# Reshaping a nanobody against a putative pterin-4-alpha-carbinolamine dehydratase

The target is a putative pterin-4-alpha-carbinolamine dehydratase. Its binding site is mostly helical, with charged side chains lying among hydrophobic ones.

Target sequence: MDLTRKKCLPCQGGESKLKPSEIEKYLSEINTNWKLKGPPDKIVKEFEFKDFMEAIDFVNKVAGLAEKEGHHPDIYIHNYKKVQIELLTHEIGGLHENDFIMAAKIEKLKTLLEET

Starting nanobody sequence: QVQLQESGGGLVQAGGSLRLSCAASGISIKDMDMAWYRQTPGKQRERIAIISFTGNTRYVDSVKGRFTISRDDAKNTMYLQMNSLIPEDTAVYYCNLIDIFSADNEQFWGRGTQVTVSS

Co-folded model of the target and the binder:
Amino acid sequence: MDLTRKKCLPCQGGESKLKPSEIEKYLSEINTNWKLKGPPDKIVKEFEFKDFMEAIDFVNKVAGLAEKEGHHPDIYIHNYKKVQIELLTHEIGGLHENDFIMAAKIEKLKTLLEET
Amino acid sequence: QVQLQESGGGLVQAGGSLRLSCAASGISIKDMDMAWYRQTPGKQRERIAIISFTGNTRYVDSVKGRFTISRDDAKNTMYLQMNSLIPEDTAVYYCNLIDIFSADNEQFWGRGTQVTVSS
Repeated sequence: MDLTRKKCLPCQGGESKLKPSEIEKYLSEINTNWKLKGPPDKIVKEFEFKDFMEAIDFVNKVAGLAEKEGHHPDIYIHNYKKVQIELLTHEIGGLHENDFIMAAKIEKLKTLLEET
Repeated sequence: QVQLQESGGGLVQAGGSLRLSCAASGISIKDMDMAWYRQTPGKQRERIAIISFTGNTRYVDSVKGRFTISRDDAKNTMYLQMNSLIPEDTAVYYCNLIDIFSADNEQFWGRGTQVTVSS
């Protein structure tokens, strides 16, 4: 399944957070060094850029994506050219398919930036 | 139907200036990254300037300081101000839009406009 073709949906009341086997399946699908952390369960990846302005441009693109999808990561810029992205669904205190949809789309943004 | 129309090309003497325009119709440029490319016969198309949907710009070294990319989202138009032109700038110039938020990262291209710099 291509997660980049899915849209984040509002997390509806009563939804359960993903189970470990589901998390492993999604992680294998994005297969780009995202790490499972927690508790609460979250996925985390650090990206490195050429310089500060490239890191800022990436963050702005992630922000635009987050606004369009209605699902916002935690973003931590540090050491002037590194960006850590953290994803979880606060409403359920853990991971949701939306977190993996966002991770896949963020990876595509990184790839486009490298090609440009 | 999406169309990109470049204009402003032509013949200019070395040291001169030109301003290229890329007018878009059938799509809003508001959420698009945009770029100018150029191509000389027998060579690959080269991206020379980029402007992100937030207005951030990047240039290749050969044009940095001489060319300025800009956008006017209200007019749905991108521009390239080209100053201090040299014969090596002679090429067909193409505008490019990328929907970086779509699943396919759909790209749109103009037909190109010729810029010729005489010595």

Every structure and binding effect described here is inferred by computation, not observed in an experiment. Residues are numbered sequentially along each chain, without an antibody numbering scheme.

At the start, the binder's Asp31 and Asp33 in CDR1 and Asp104 in CDR3 form salt bridges with target Lys68, Lys61 and Arg5, respectively. Binder Phe53, Ile100 and Phe101 supply nonpolar packing. Each mutant is made from the running best, initially this design, and compared with it.

## R58D

For R58D, the model expects binding to fall sharply. Binder Arg58, in CDR2, only grazes target Glu54, yet with aspartate there the binder cannot be placed reliably. Target Glu54 and Asp57 are both acidic, so exchanging a positive charge for a negative one plausibly introduces repulsion.

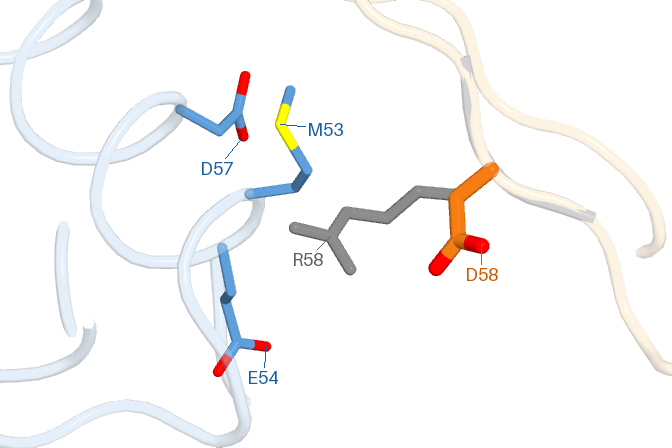
R58D, laid onto the earlier design's pose, with the old side chain in gray, the new one in orange, and target Met53, Glu54 and Asp57 in blue. Only one of the repeated predictions is pictured each time, with dashes for its possible hydrogen bonds; the text goes by what most predictions agree on, which may be fewer bonds.

## I100V

Engineered into the running best, I100V is predicted to preserve binding. Valine is one carbon smaller than isoleucine, but from this CDR3 position it still rests against target Lys61 and Leu112. With no clear gain, Ile100 stays.

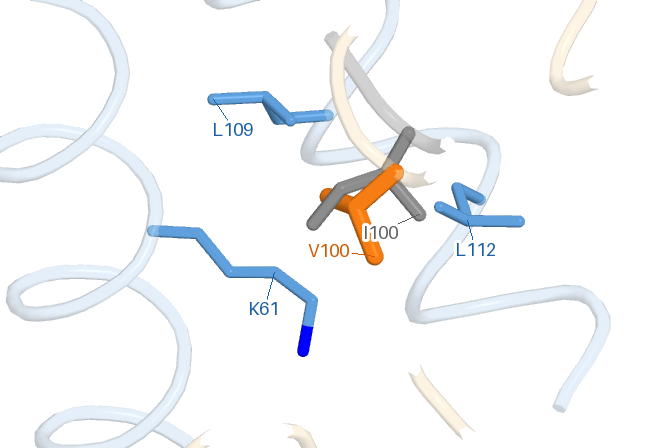
I100V with target Lys61, Leu109 and Leu112.

## N105E

With N105E, predicted affinity for the target decreases. Binder Asn105, in CDR3, lies against target Lys108 and Leu112. Glutamate might seem a natural partner for the lysine, but the mutant has no dependable pose to support such a pairing.

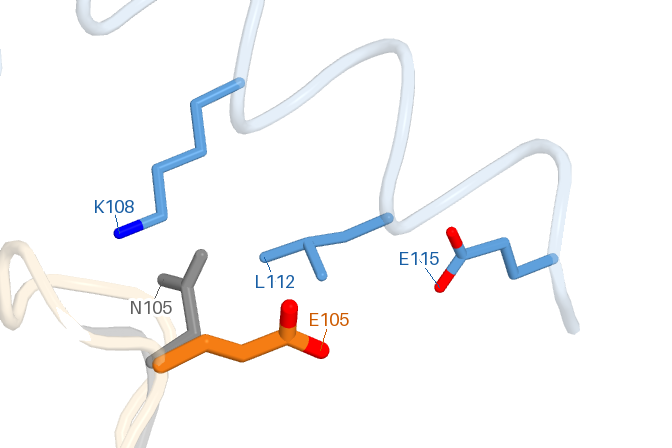
N105E with target Lys108, Leu112 and Glu115.

## N105I

Put simply, N105I is expected to make the binder stick less tightly. Isoleucine offers target Leu112 a nonpolar neighbour in place of asparagine, yet the complex becomes uncertain. Together with N105E, this suggests that the position prefers a polar, uncharged side chain.

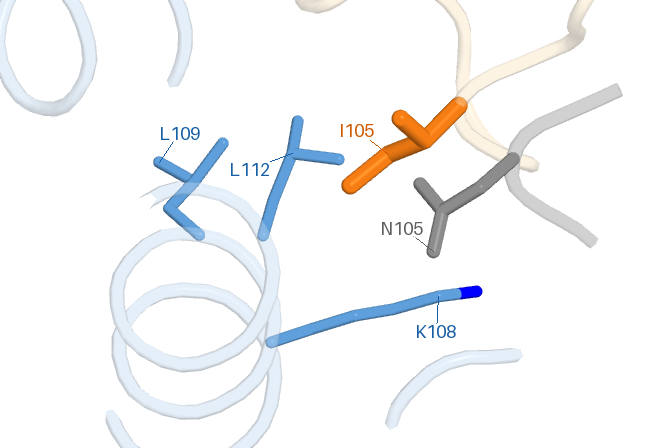
N105I with target Lys108, Leu109 and Leu112.

## A103D

Carrying A103D, the binder is predicted to bind about as before. Ala103, in CDR3, touches target Arg5 and makes a backbone hydrogen bond to target Lys108. Aspartate keeps the bond, loses the Arg5 contact and approaches the like charge of target Glu69.

Elsewhere, target Lys68 loses its salt bridge to binder Asp31 and trades packing with binder Phe101 for a backbone hydrogen bond, while binder Asn105 gains a hydrogen bond to target Lys108. These shifts may cancel, and Ala103 is retained.

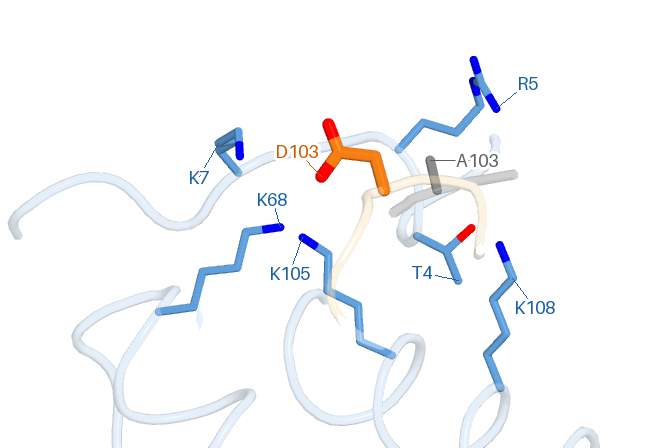
A103D with target residues including Arg5, Lys68 and Lys108.

## I100W

Given I100W, modelled binding drops. Isoleucine fits against target Lys61 and Leu112, whereas tryptophan leaves the binder without a convincing placement. Since valine is tolerated, the likely difficulty is the bulk of the indole ring.

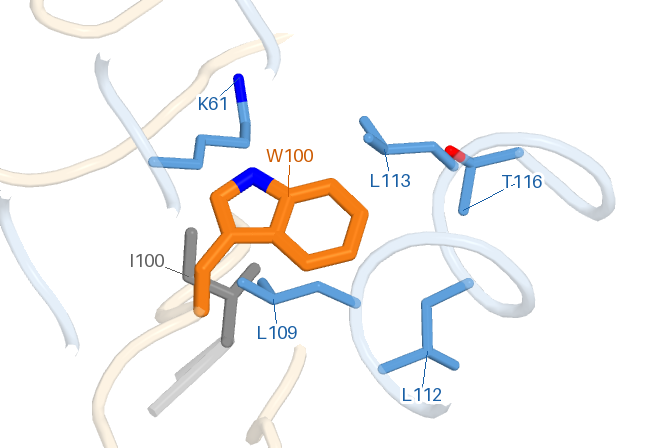
I100W with target Lys61, Leu109, Leu112, Leu113 and Thr116.

## D33M

For D33M, the model expects a steep fall in binding. Methionine cannot reproduce the salt bridge from binder Asp33 to target Lys61, and no trustworthy pose emerges. The charge pair appears to anchor CDR1. The starting design remains the running best.

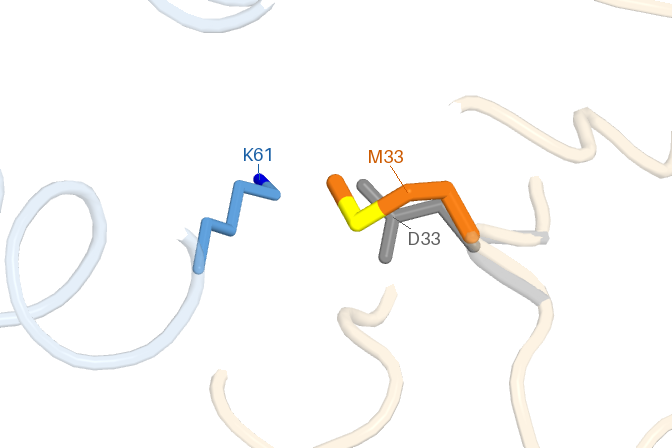
D33M, laid onto the earlier design's pose, with target Lys61.

## N56I

Introduced into the running best, N56I greatly tightens predicted binding. The original CDR2 asparagine scarcely reaches target Asp57. Isoleucine settles against Met53, Asp57 and the target's own Ile56, and binder Thr54 gains a hydrogen bond to target Asn60.

The benefit probably comes from covering a hydrophobic patch that the polar amide leaves unused. This mutant becomes the running best.

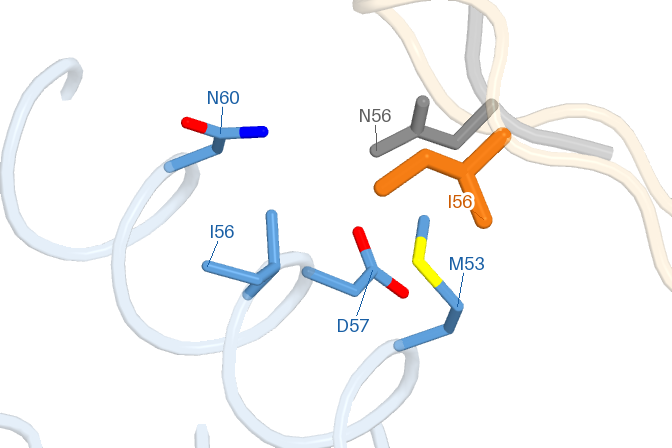
N56I with target Met53, Ile56, Asp57 and Asn60.

## R58D in the N56I background

When R58D is added to this design, affinity is expected to decrease. Binder Arg58 now lies against target Glu54 and forms a salt bridge with target Asp57. Aspartate makes no lasting contact, and the hydrogen bond from binder Thr54 to target Asn60 disappears. Both tests suggest that a negative charge suits this acidic surface poorly, and Arg58 stays.

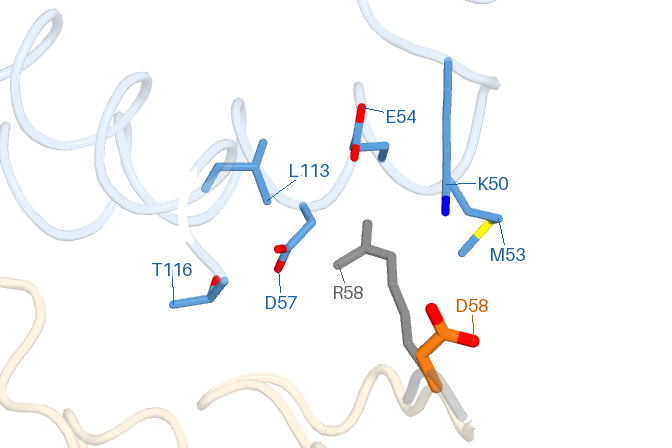
R58D with target residues including Met53, Glu54 and Asp57.

## N105Q

In short, N105Q makes the modelled binder stick more tightly. In the running best, Asn105 touches only target Leu112. Glutamine contacts both Leu112 and Lys108 of the target and hydrogen-bonds to the Lys108 backbone, while binder Phe101 gains contact with target Lys61.

One extra methylene seems to extend the reach of the neutral amide. Glutamate is just as long, but neither its side chain nor that of isoleucine can donate a hydrogen bond. The replacement is carried forward with N56I.

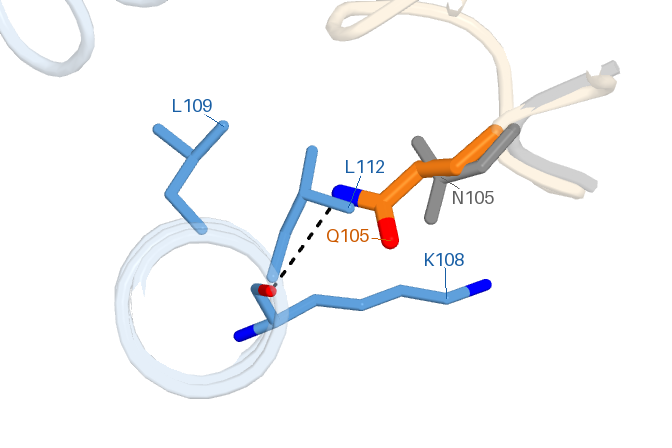
N105Q with target Lys108, Leu109 and Leu112.

## I56A

Bearing I56A, the binder is computed to bind less readily. Alanine gives up the packing against target Met53 and Ile56 and merely brushes Asp57. Binder Thr54 also loses its hydrogen bond to target Asn60. A methyl group is apparently too small to cover the patch, so isoleucine stays.

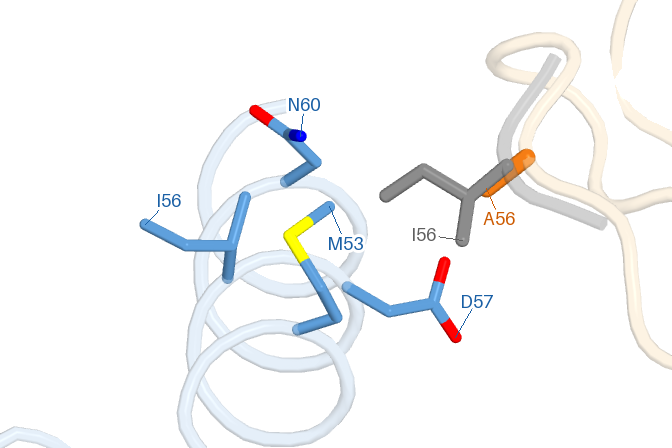
I56A with target Met53, Ile56, Asp57 and Asn60.

## A103D in the N56I and N105Q background

Predicted binding of this binder, given A103D, drops. Aspartate again keeps the backbone hydrogen bond to target Lys108 and loses alanine's contact with target Arg5. Binder Asp31 also stops packing against target Lys68.

No compensating hydrogen bonds appear this time, which may explain why a previously neutral replacement now carries a cost. Ala103 is kept.

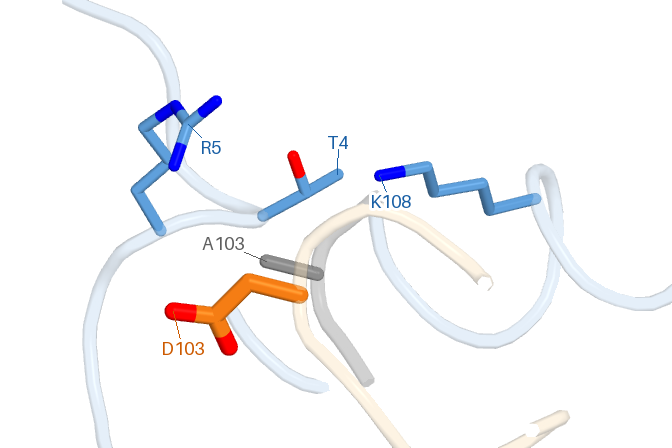
A103D with target Thr4, Arg5 and Lys108.

## D33G

For D33G, the model expects binding to fall a long way. Binder Asp33 sits near the like charge of target Asp57 in this design, but it also pairs with target Lys61. Glycine removes both interactions and leaves the pose unresolved. Since methionine and glycine fare similarly despite their different sizes, the missing carboxylate is the likely cause.

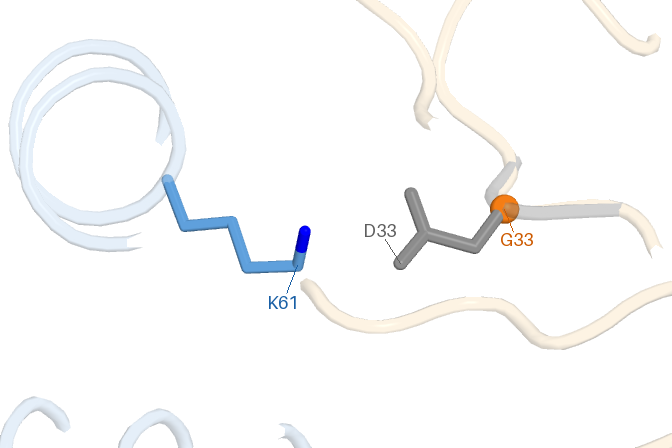
D33G, laid onto the earlier design's pose, with target Lys61.

## T54S

Built into the running best, T54S tightens computed binding. Like threonine, serine at this CDR2 position touches and hydrogen-bonds to target Asn60, but it adds a hydrogen bond to target Asp57. Binder Ser52 also bonds to Asp57, whose unfavorable approach to binder Asp33 disappears.

Removing the methyl group may let the hydroxyls arrange themselves around the target's carboxylate. T54S joins the running best.

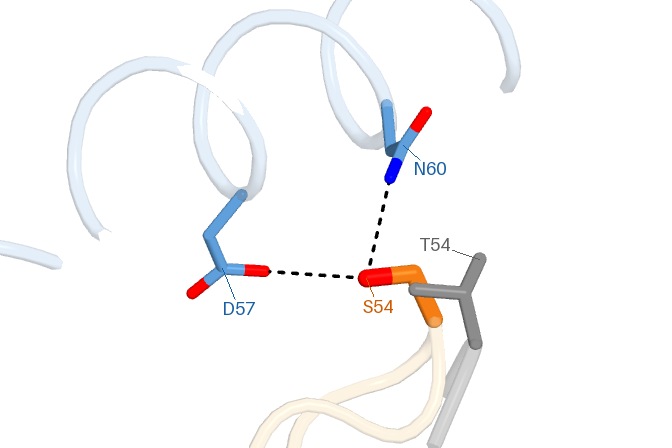
T54S with target Asp57 and Asn60.

## D31W

In the event of D31W, affinity is predicted to decrease. Binder Asp31 packs and forms a salt bridge with target Lys68, whereas tryptophan only skims that lysine and target Gly64. Binder Ser52 loses its hydrogen bond to target Asp57, and binder Arg58 switches its salt bridge from target Asp51 to Asp57. The large ring seems to offer little in return for the lost charge pair, so Asp31 stays.

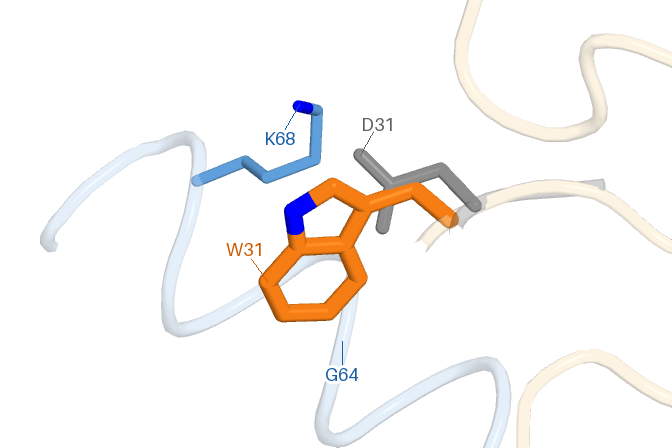
D31W with target Gly64 and Lys68.

## I56V

Put simply, I56V is expected to leave the binder sticking much as before. Valine keeps contact with target Asp57 but loses target Met53 and Ile56, and binder Ser54 loses its hydrogen bond to target Asn60. The contacts do not explain why this costs so little, although valine may retain useful nonpolar bulk that alanine lacks. Isoleucine is retained.

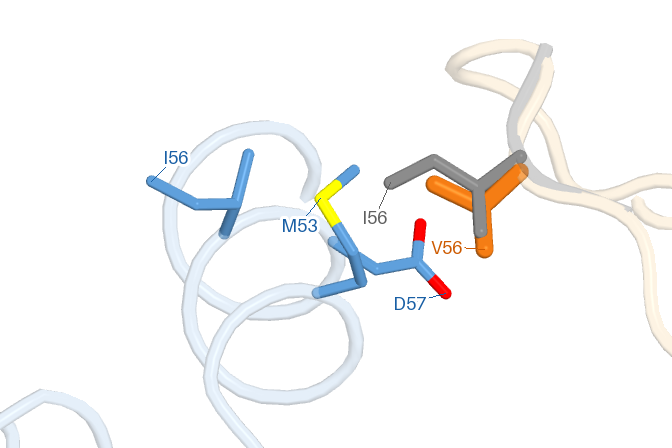
I56V with target Met53, Ile56 and Asp57.

## S54W

With S54W, the binder is predicted to bind far less readily. Tryptophan still touches target Asn60 but forfeits serine's hydrogen bonds to it and to target Asp57. The order of preference, serine over threonine over tryptophan, suggests a confined polar site suited to a small hydroxyl side chain. Ser54 stays.

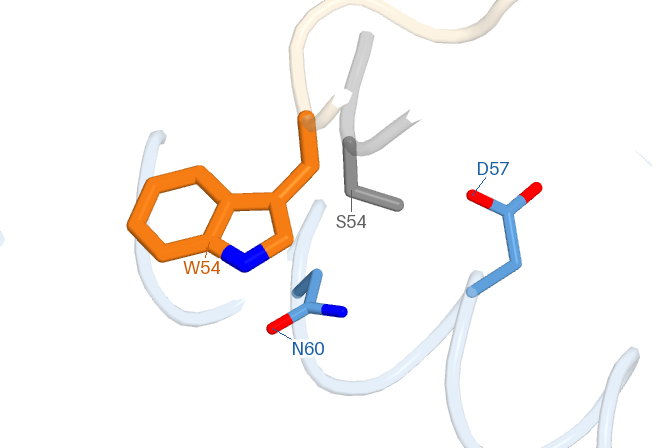
S54W with target Asp57 and Asn60.

## The design with T54S, N56I and N105Q

The best design overall carries these three replacements. It is predicted to bind far better than the starting nanobody, and its interface is modelled with confidence.

Final sequence: QVQLQESGGGLVQAGGSLRLSCAASGISIKDMDMAWYRQTPGKQRERIAIISFSGITRYVDSVKGRFTISRDDAKNTMYLQMNSLIPEDTAVYYCNLIDIFSADQEQFWGRGTQVTVSS

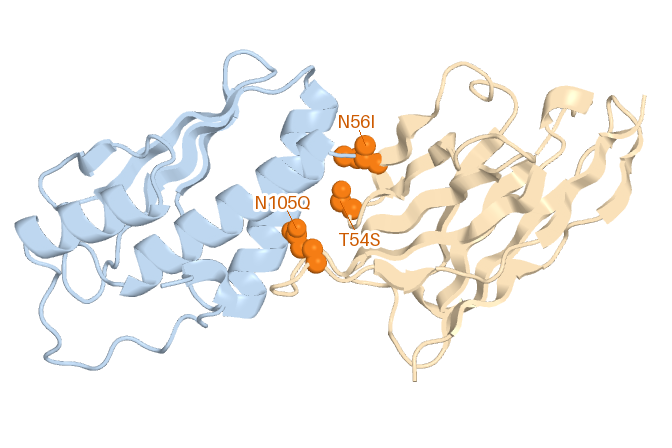
The whole final complex, with the target in pale blue, the binder in pale orange and the side chains that differ from the start as orange spheres.

## What this target wants from a binder

The predictions favor charges matched to the local surface. Binder Asp31 and especially Asp33 suit target Lys68 and Lys61, while binder Arg58 suits the acidic region around target Asp51, Glu54 and Asp57. In CDR2, they also favor a small hydroxyl side chain at position 54, facing target Asp57 and Asn60, and a branched hydrophobic one, isoleucine or valine, at position 56.

In CDR3, the preferred residues are isoleucine or valine at 100, alanine at 103, and glutamine at 105, beside target Lys108 and Leu112. Binder Arg47, Ser52, Phe53, Ile98, Phe101 and Asp104 also contact the target, although no mutant tests them.

The predictions argue against removing either CDR1 aspartate, placing an acid at binder position 58, 103 or 105, shrinking position 56 to alanine, or putting isoleucine at 105. Tryptophan lowers predicted binding at positions 31, 54 and 100 alike, which suggests that this surface rewards matched shape and polarity more than added bulk.